The starting design was a 90-residue minibinder that lay against its target, a thiol:disulfide interchange protein from Betaproteobacteria, using its first two helices and the loop between them. All structures and binding outcomes described here were computed predictions, not measurements.

Target sequence: MTLLMRFLSSLLFVAFIGSTASYADELQSGRDYSMIDQPLAVPKDKIEVVEFFSYGCPHCNDFHPVLDAWAAKLPKDVTLRRVPVSFNRPSWARLSRVYFTLDAMGDLPRLNGAVFKALHEDRINFNSDEVVIDWAVKNGLDGKKFGAMLSSFSIQSMVPRADQESASAHIQGVPSLVVDGKYLLNNESAANFGDLLKHVDSLVAKARAERKRKTK

Starting design: MSEEMKRLIEQYKEDAKNLYKGLLQLLNGGRKNEAWWILADKGQQKFALDDFDKIKEEYKKKLKDYPEAFDELERIKNKYKGELKKELAK

Predicted structure:
Amino acid sequence: MTLLMRFLSSLLFVAFIGSTASYADELQSGRDYSMIDQPLAVPKDKIEVVEFFSYGCPHCNDFHPVLDAWAAKLPKDVTLRRVPVSFNRPSWARLSRVYFTLDAMGDLPRLNGAVFKALHEDRINFNSDEVVIDWAVKNGLDGKKFGAMLSSFSIQSMVPRADQESASAHIQGVPSLVVDGKYLLNNESAANFGDLLKHVDSLVAKARAERKRKTK
Amino acid sequence: MSEEMKRLIEQYKEDAKNLYKGLLQLLNGGRKNEAWWILADKGQQKFALDDFDKIKEEYKKKLKDYPEAFDELERIKNKYKGELKKELAK
């Protein structure tokens, strides 16, 4: 009895390890991702992962710390680009302008999380540019510079361009992830956001192999 | 009716229609994938309905010299808020 239980425990442990490793390496089109018919523009020398998001989305709020931690460990040939989307909501279009303004000022690394906190924890309603500018000043930004940029033609024109990119990728919800302009992740096939990013890593590896074959 | 008033009313109608389409995309995307179900939350539903009031108020400012347009703005707002409420009730 005791010797048999030792053998069974060892067999189960070995079988479990082997099965888990083999299964985890394979993703399937139609289950784990879909193909974008007209691929998004991508850089020639890097594999780009795009997150489509909104500051107004509670799921994007939950996702951003996990995504930031993942992005901090990216190899040099992989980059993350975030694309804010509005779904034609004026309230979310303002949040897209906030994103682009912070990015243009170089403050996005410091303040990206603070925007999510303002909306979801502090319950500040960004219902006017004046409220947004007041928030920016309280977070150490020059209100005149921030306000001028927030309302500038350059920043305003980025919003419909970002929304067009989202439409071209057939984004139906946020957060959404696209690898190398052509692999749209299926969030439902992942157990959680960490697992979703493991699926992204697999598609990055797939894209890297494909690019090597085309460059020879 | 002035050409400016006609143009602004047509812009408002298009903006209200596009807002409704965008909110339907979020609602239908959420019904297909629970991870995107933002409009299940009552607070988020209120924000979505309030977006129609916000664009109406912006166009009231643009049309301040044409108060005869305000009833049309209100009717269009109520039309789309009503349609969204029906969809949210499903």

On the binder's first helix, Asn18 met the target's Asn88, Leu19 and Leu23 leaned on Arg89, and Gln25 and Leu26 covered Phe87. From the binder's loop, Trp36 reached the target's Pro175 and its neighbours, while Ile38 sat against Cys57, Pro58 and Trp92. The second helix brought Gln44, Asp51 and Ile55 to the target's Pro58, Arg89 and Pro90, respectively. Each step mutated the best design so far, called the parent, and was judged against it.

The first change was D51Q, and the predicted hold on the target became far looser. Asp51 had formed a salt bridge with the target's Arg89 and a hydrogen bond to Ser91. With neutral glutamine, the binder could not be placed reliably, suggesting that the negative charge helped anchor the second helix. Asp51 stayed.

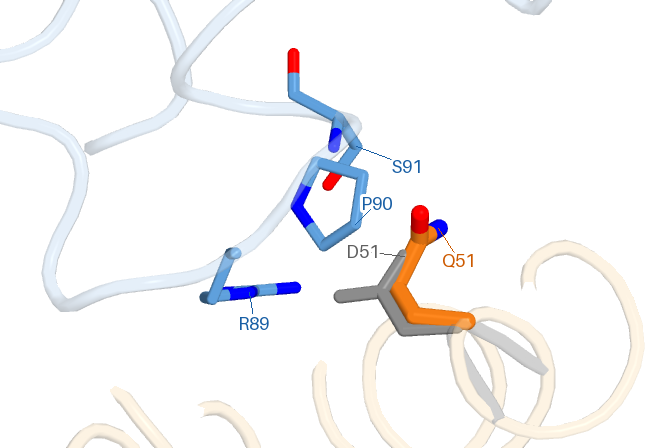
D51Q, laid onto the parent's pose near target Arg89, Pro90 and Ser91, with the old side chain gray, the new one orange and target residues blue. Dashes in these pictures mark polar contacts in a single prediction; some don't hold up in repeat predictions, and the text doesn't count them.

L26Q appeared to leave predicted affinity much lower. Leu26 had nestled against the target's Phe87 and Trp92, and the variant had no dependable bound structure. A polar amide was probably a poor partner for those aromatic rings, and leucine was kept.

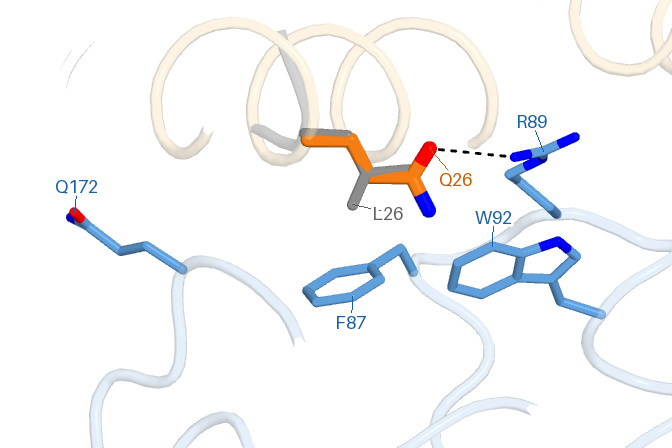
L26Q among target Phe87, Arg89, Trp92 and Gln172.

With Q44M installed, the design was predicted to be a far inferior binder. Methionine touched the target's Pro58 as glutamine had, but the binder's Trp36 shifted from target Gly173 and Val174 toward His59 and Phe193. The lost amide may have mattered, although the contacts did not show how. The parent stood.

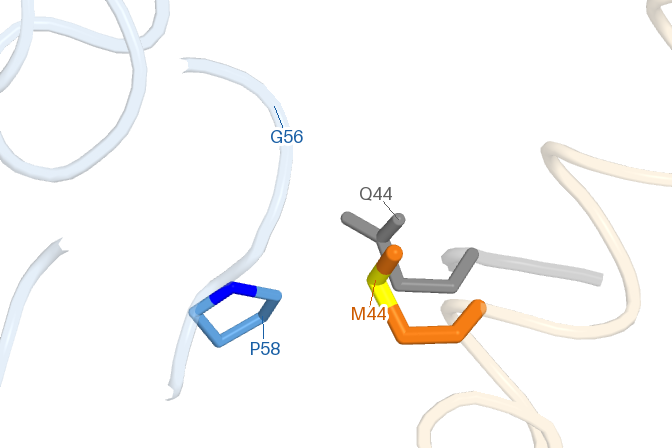
Q44M beside target Gly56 and Pro58.

Next came L19M, which loosened the modelled hold and was dropped. Leucine had touched the target's Arg89; methionine also reached Asn88 and Pro90, while the binder's Asn18 stopped resting against Asn88. The longer side chain may have gained its contacts at its neighbour's expense.

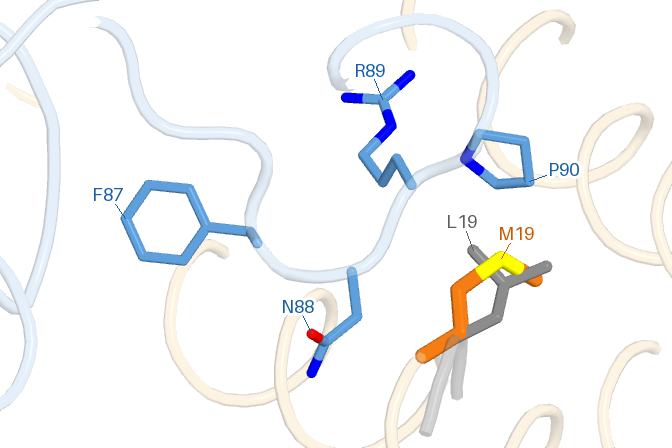
L19M with target Phe87, Asn88, Arg89 and Pro90.

L19N seemed to leave computed affinity about where it was. Asparagine replaced packing against the target's Arg89 with a hydrogen bond. Elsewhere, binder Glu58 gained a salt bridge to target Arg94, and binder Asn18 lost its backbone hydrogen bond to Asn88. These and other shifts perhaps cancelled out. Leu19 remained.

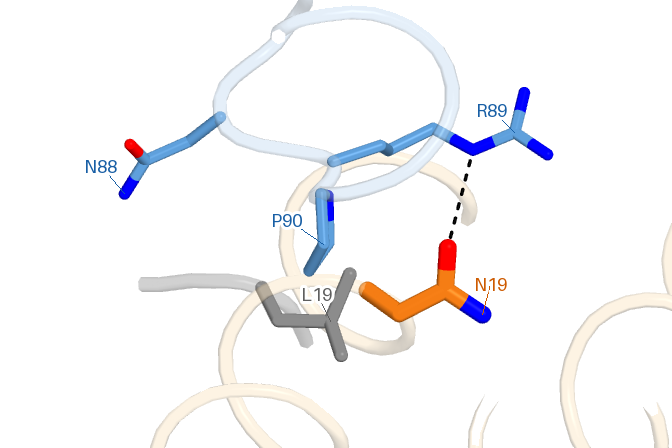
L19N near target Asn88, Arg89 and Pro90.

Carrying G29Y, the design was predicted to be a superior binder, and it became the parent. Glycine, on the first helix, had only grazed the target's Gln172. Tyrosine lay against Gln172 and Gly173 and hydrogen-bonded to Asn187, while the binder's Trp36 left Gly173 and Val174 and engaged His59. The ring plausibly filled space that glycine could not.

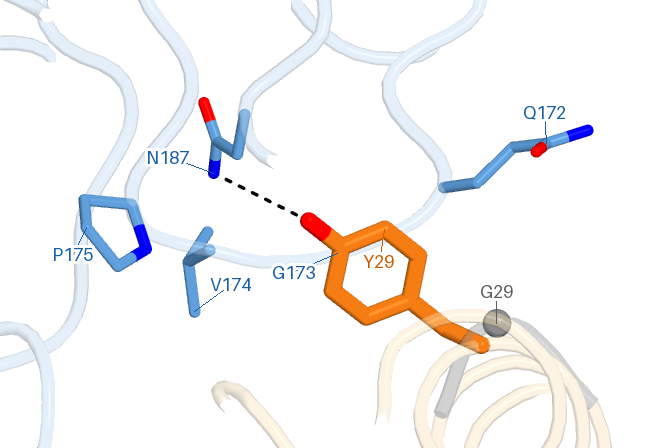
G29Y alongside target Gln172, Gly173, Val174, Pro175 and Asn187.

The next mutation was I55M, and the predicted hold was neither tighter nor looser. Both side chains rested on the target's Pro90. The binder's Leu19 and Asp51 lost touch with that proline, apparently at little cost, and the parent was unchanged.

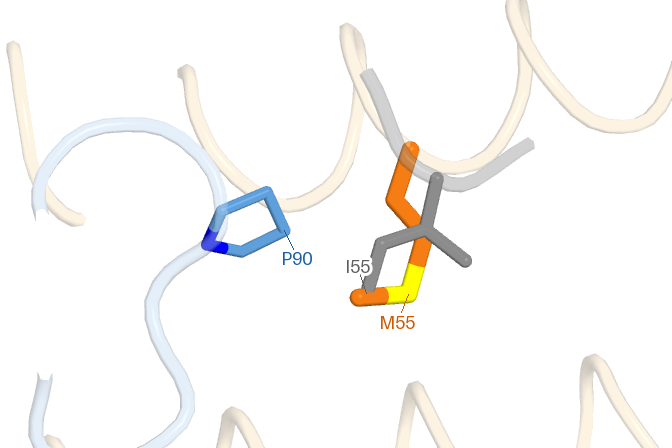
I55M next to target Pro90.

Q44F left the expected affinity far lower and was discarded. Glutamine had sat against the target's Pro58, whereas the variant found no convincing way to dock. A rigid, bulky ring may not have fitted there, though no reliable contacts were available to confirm this.

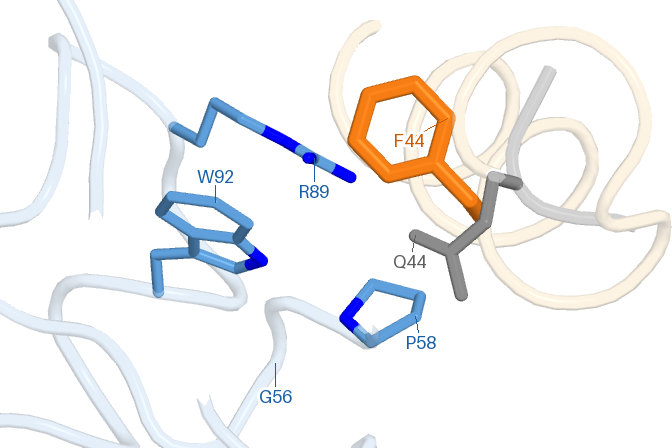
Q44F with target Gly56, Pro58, Arg89 and Trp92.

With Y29T in place, the design was modelled as a much poorer binder. Threonine touched the target's Gln172 and hydrogen-bonded to its backbone, but did not reach Gly173 or Asn187. The binder's Trp36 also lost target His59 and Phe193. Tyrosine, which was retained, thus seemed both to cover the surface and to help position the tryptophan.

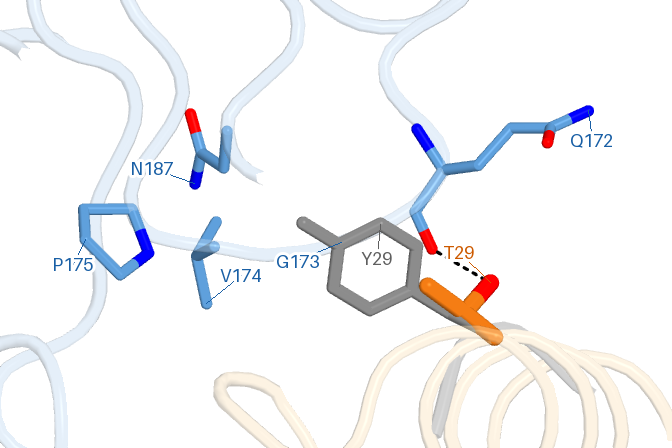
Y29T alongside target Gln172, Gly173, Val174, Pro175 and Asn187.

The change I55L tightened the predicted hold and was carried forward. Leucine lay on the target's Pro90 just as isoleucine had, and binder Lys54 gained a hydrogen bond to target Asn127. Leucine generally suits helices better than the beta-branched isoleucine, but so does methionine, which had not helped, so its particular shape may have counted.

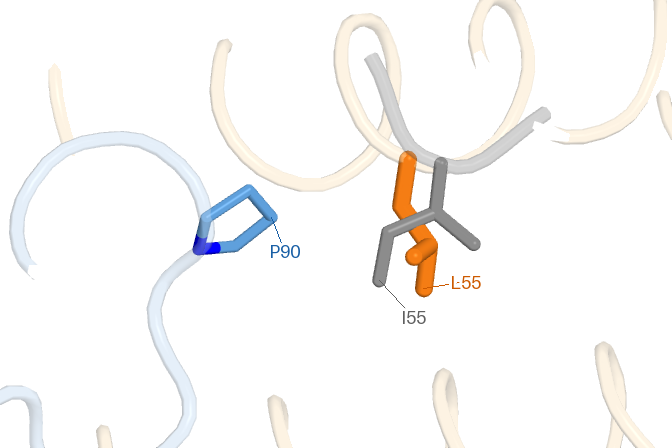
I55L beside target Pro90.

It appeared that L26M left computed affinity much lower. Methionine still met the target's Phe87 and Trp92, but binder Asp51 lost its contact with Pro90 and its hydrogen bond to the Ser91 backbone. Together with L26Q, this suggested that the site needed leucine's branched shape as well as its hydrophobicity. Leu26 stayed.

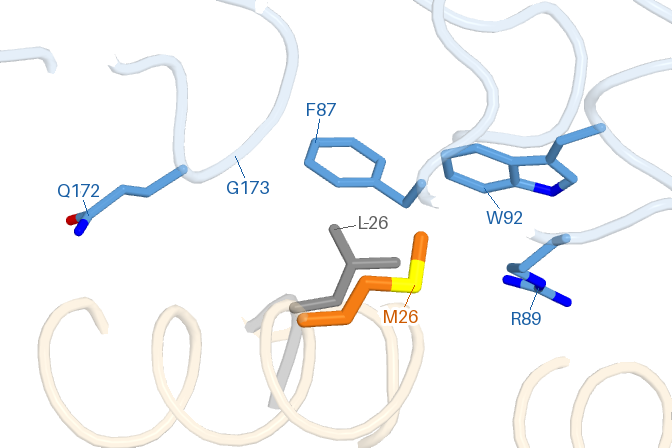
L26M among target Phe87, Arg89, Trp92, Gln172 and Gly173.

With K54L installed, the design was expected to bind better, and it became the parent. This second-helix position gave up its hydrogen bond to the target's Asn127 and settled against Ser91, while binder Leu55 eased away from Pro90. Compact nonpolar packing may have been worth more than a hydrogen bond from a flexible lysine, which water could also satisfy.

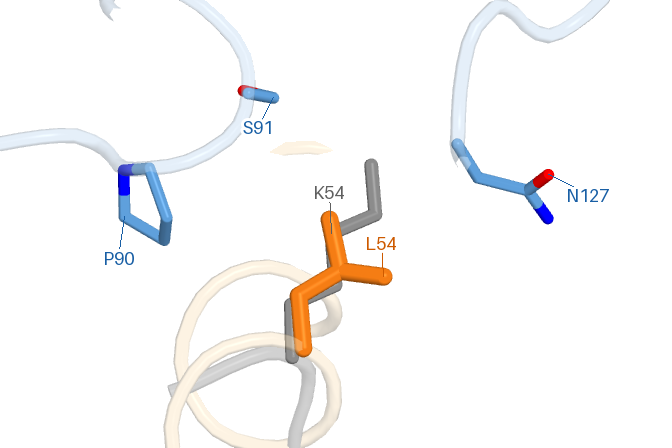
K54L near target Pro90, Ser91 and Asn127.

Then came F47E, with no real effect on the modelled hold. Phenylalanine on the second helix had only brushed the target's Arg89 and Asn125, and glutamate stayed at the fringe of Arg89 without forming a salt bridge. A nearby opposite charge was evidently not enough, and the mutation was not kept.

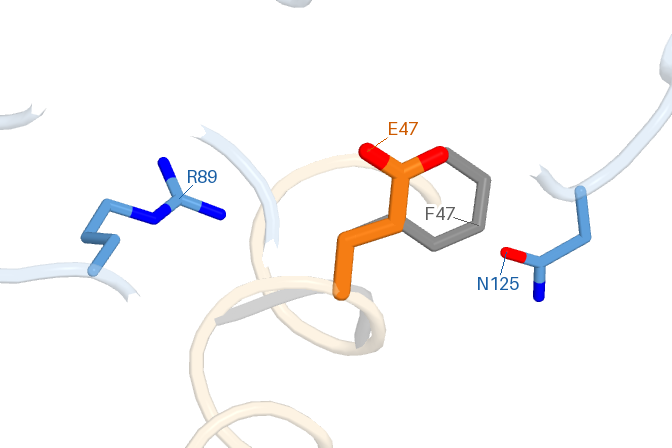
F47E with target Arg89 and Asn125.

A48E seemed to leave predicted affinity far lower. Like alanine, glutamate scarcely reached the target's Arg89, yet binder Ile38 lost target Pro58 and Trp92, and binder Trp36 lost Pro175. New contacts by the binder's Tyr29 and Leu55 did not compensate. The larger, charged side chain may have disturbed the loop indirectly. Ala48 remained.

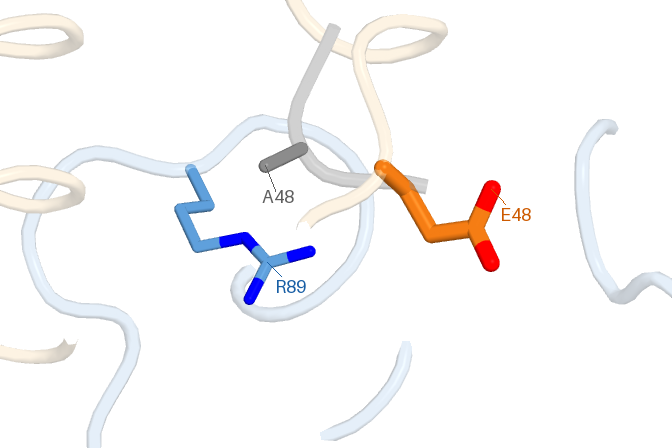
A48E beside target Arg89.

Bearing E34P, the design was computed to be an equivalent binder, so the parent stood. Either residue made only glancing contact with the target's Glu188, and this spot in the loop apparently tolerated proline's restricted backbone.

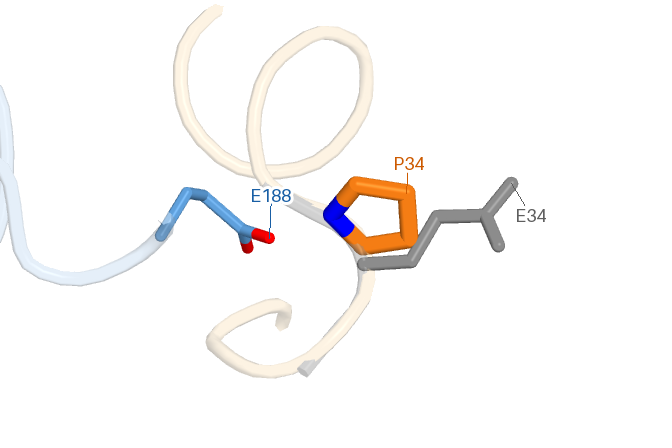
E34P next to target Glu188.

Another step introduced E14R, and the predicted hold stayed about the same. Neither side chain at this first-helix position made lasting contact with the target, which probably explained why reversing the charge mattered so little. Glu14 was kept.

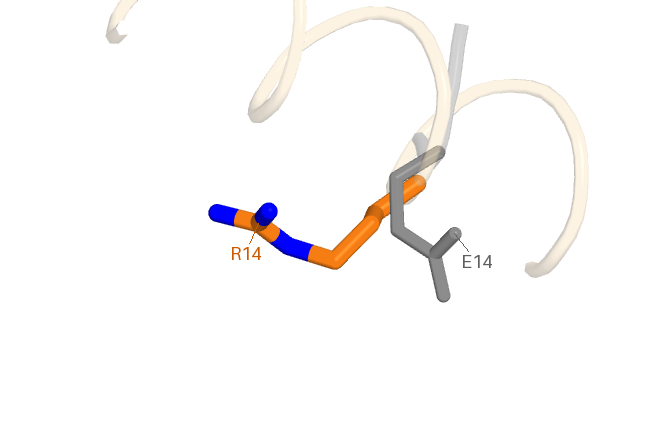
E14R, with no target residue close enough to be drawn.

L55M appeared to leave expected affinity where it was. Leucine by now only skimmed the target's Pro90. Methionine restored that packing, binder Leu54 joined it, and binder Glu58 paired with target Arg94. The added contacts brought no clear benefit, and Leu55 stayed.

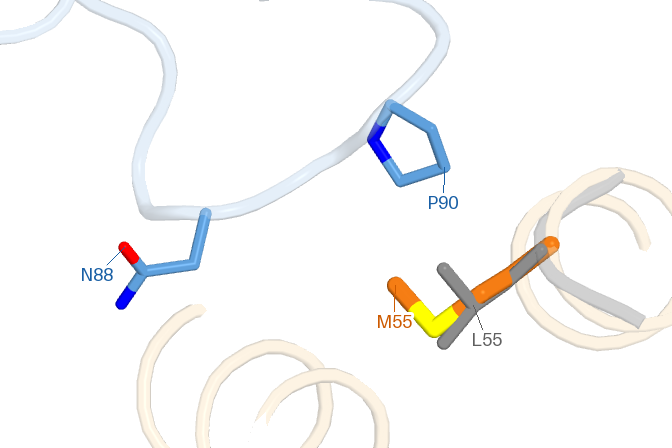
L55M near target Asn88 and Pro90.

With Q44L installed, the design was predicted to be an inferior binder and was set aside. Leucine met the target's Pro58 as glutamine had, so the contacts did not explain the loss. It was milder than with methionine or phenylalanine, but all three nonpolar replacements hurt, hinting that glutamine's polarity was useful.

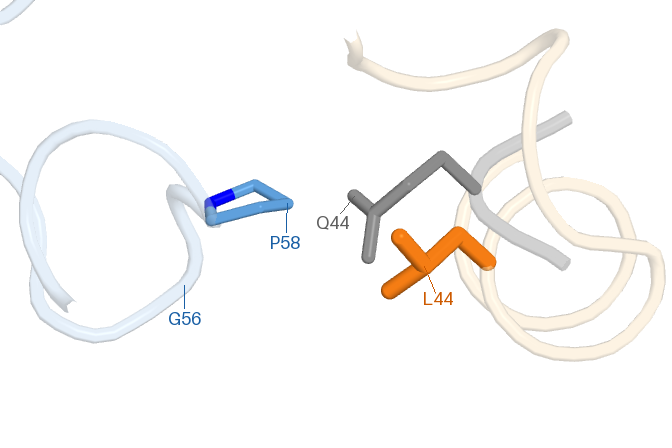
Q44L beside target Gly56 and Pro58.

The best design overall combined G29Y, I55L and K54L. It had a confidently modelled interface and was predicted to bind far better than the start.

Final design: MSEEMKRLIEQYKEDAKNLYKGLLQLLNYGRKNEAWWILADKGQQKFALDDFDLLKEEYKKKLKDYPEAFDELERIKNKYKGELKKELAK

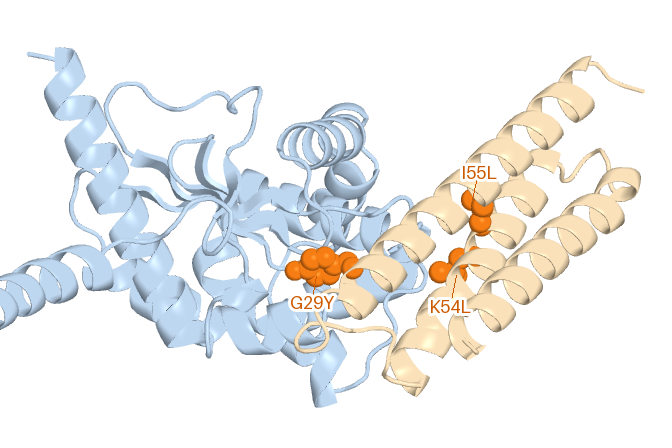
The whole final complex, with the target pale blue, the binder pale orange and the side chains changed by G29Y, K54L and I55L as orange spheres.

Taken together, the predictions favored a binder with aspartate at position 51 to meet the target's Arg89 and Ser91, leucine at 26 against Phe87 and Trp92, and glutamine at 44 beside Pro58. They favored a large aromatic side chain, tyrosine, at 29 over the target's Gln172 and Gly173, and leucines at 54 and 55 near Ser91 and Pro90. The binder's Trp36 and Ile38 covered the surface around target His59, although neither was mutated to test its worth. Binder positions 14, 34 and 47 tolerated the substitutions tried, and 19 accepted leucine or asparagine. The changes to avoid were removing the charge at 51, putting methionine at 19 or 26, making 26 polar or 44 nonpolar, shrinking 29, and replacing the small alanine at 48 with glutamate.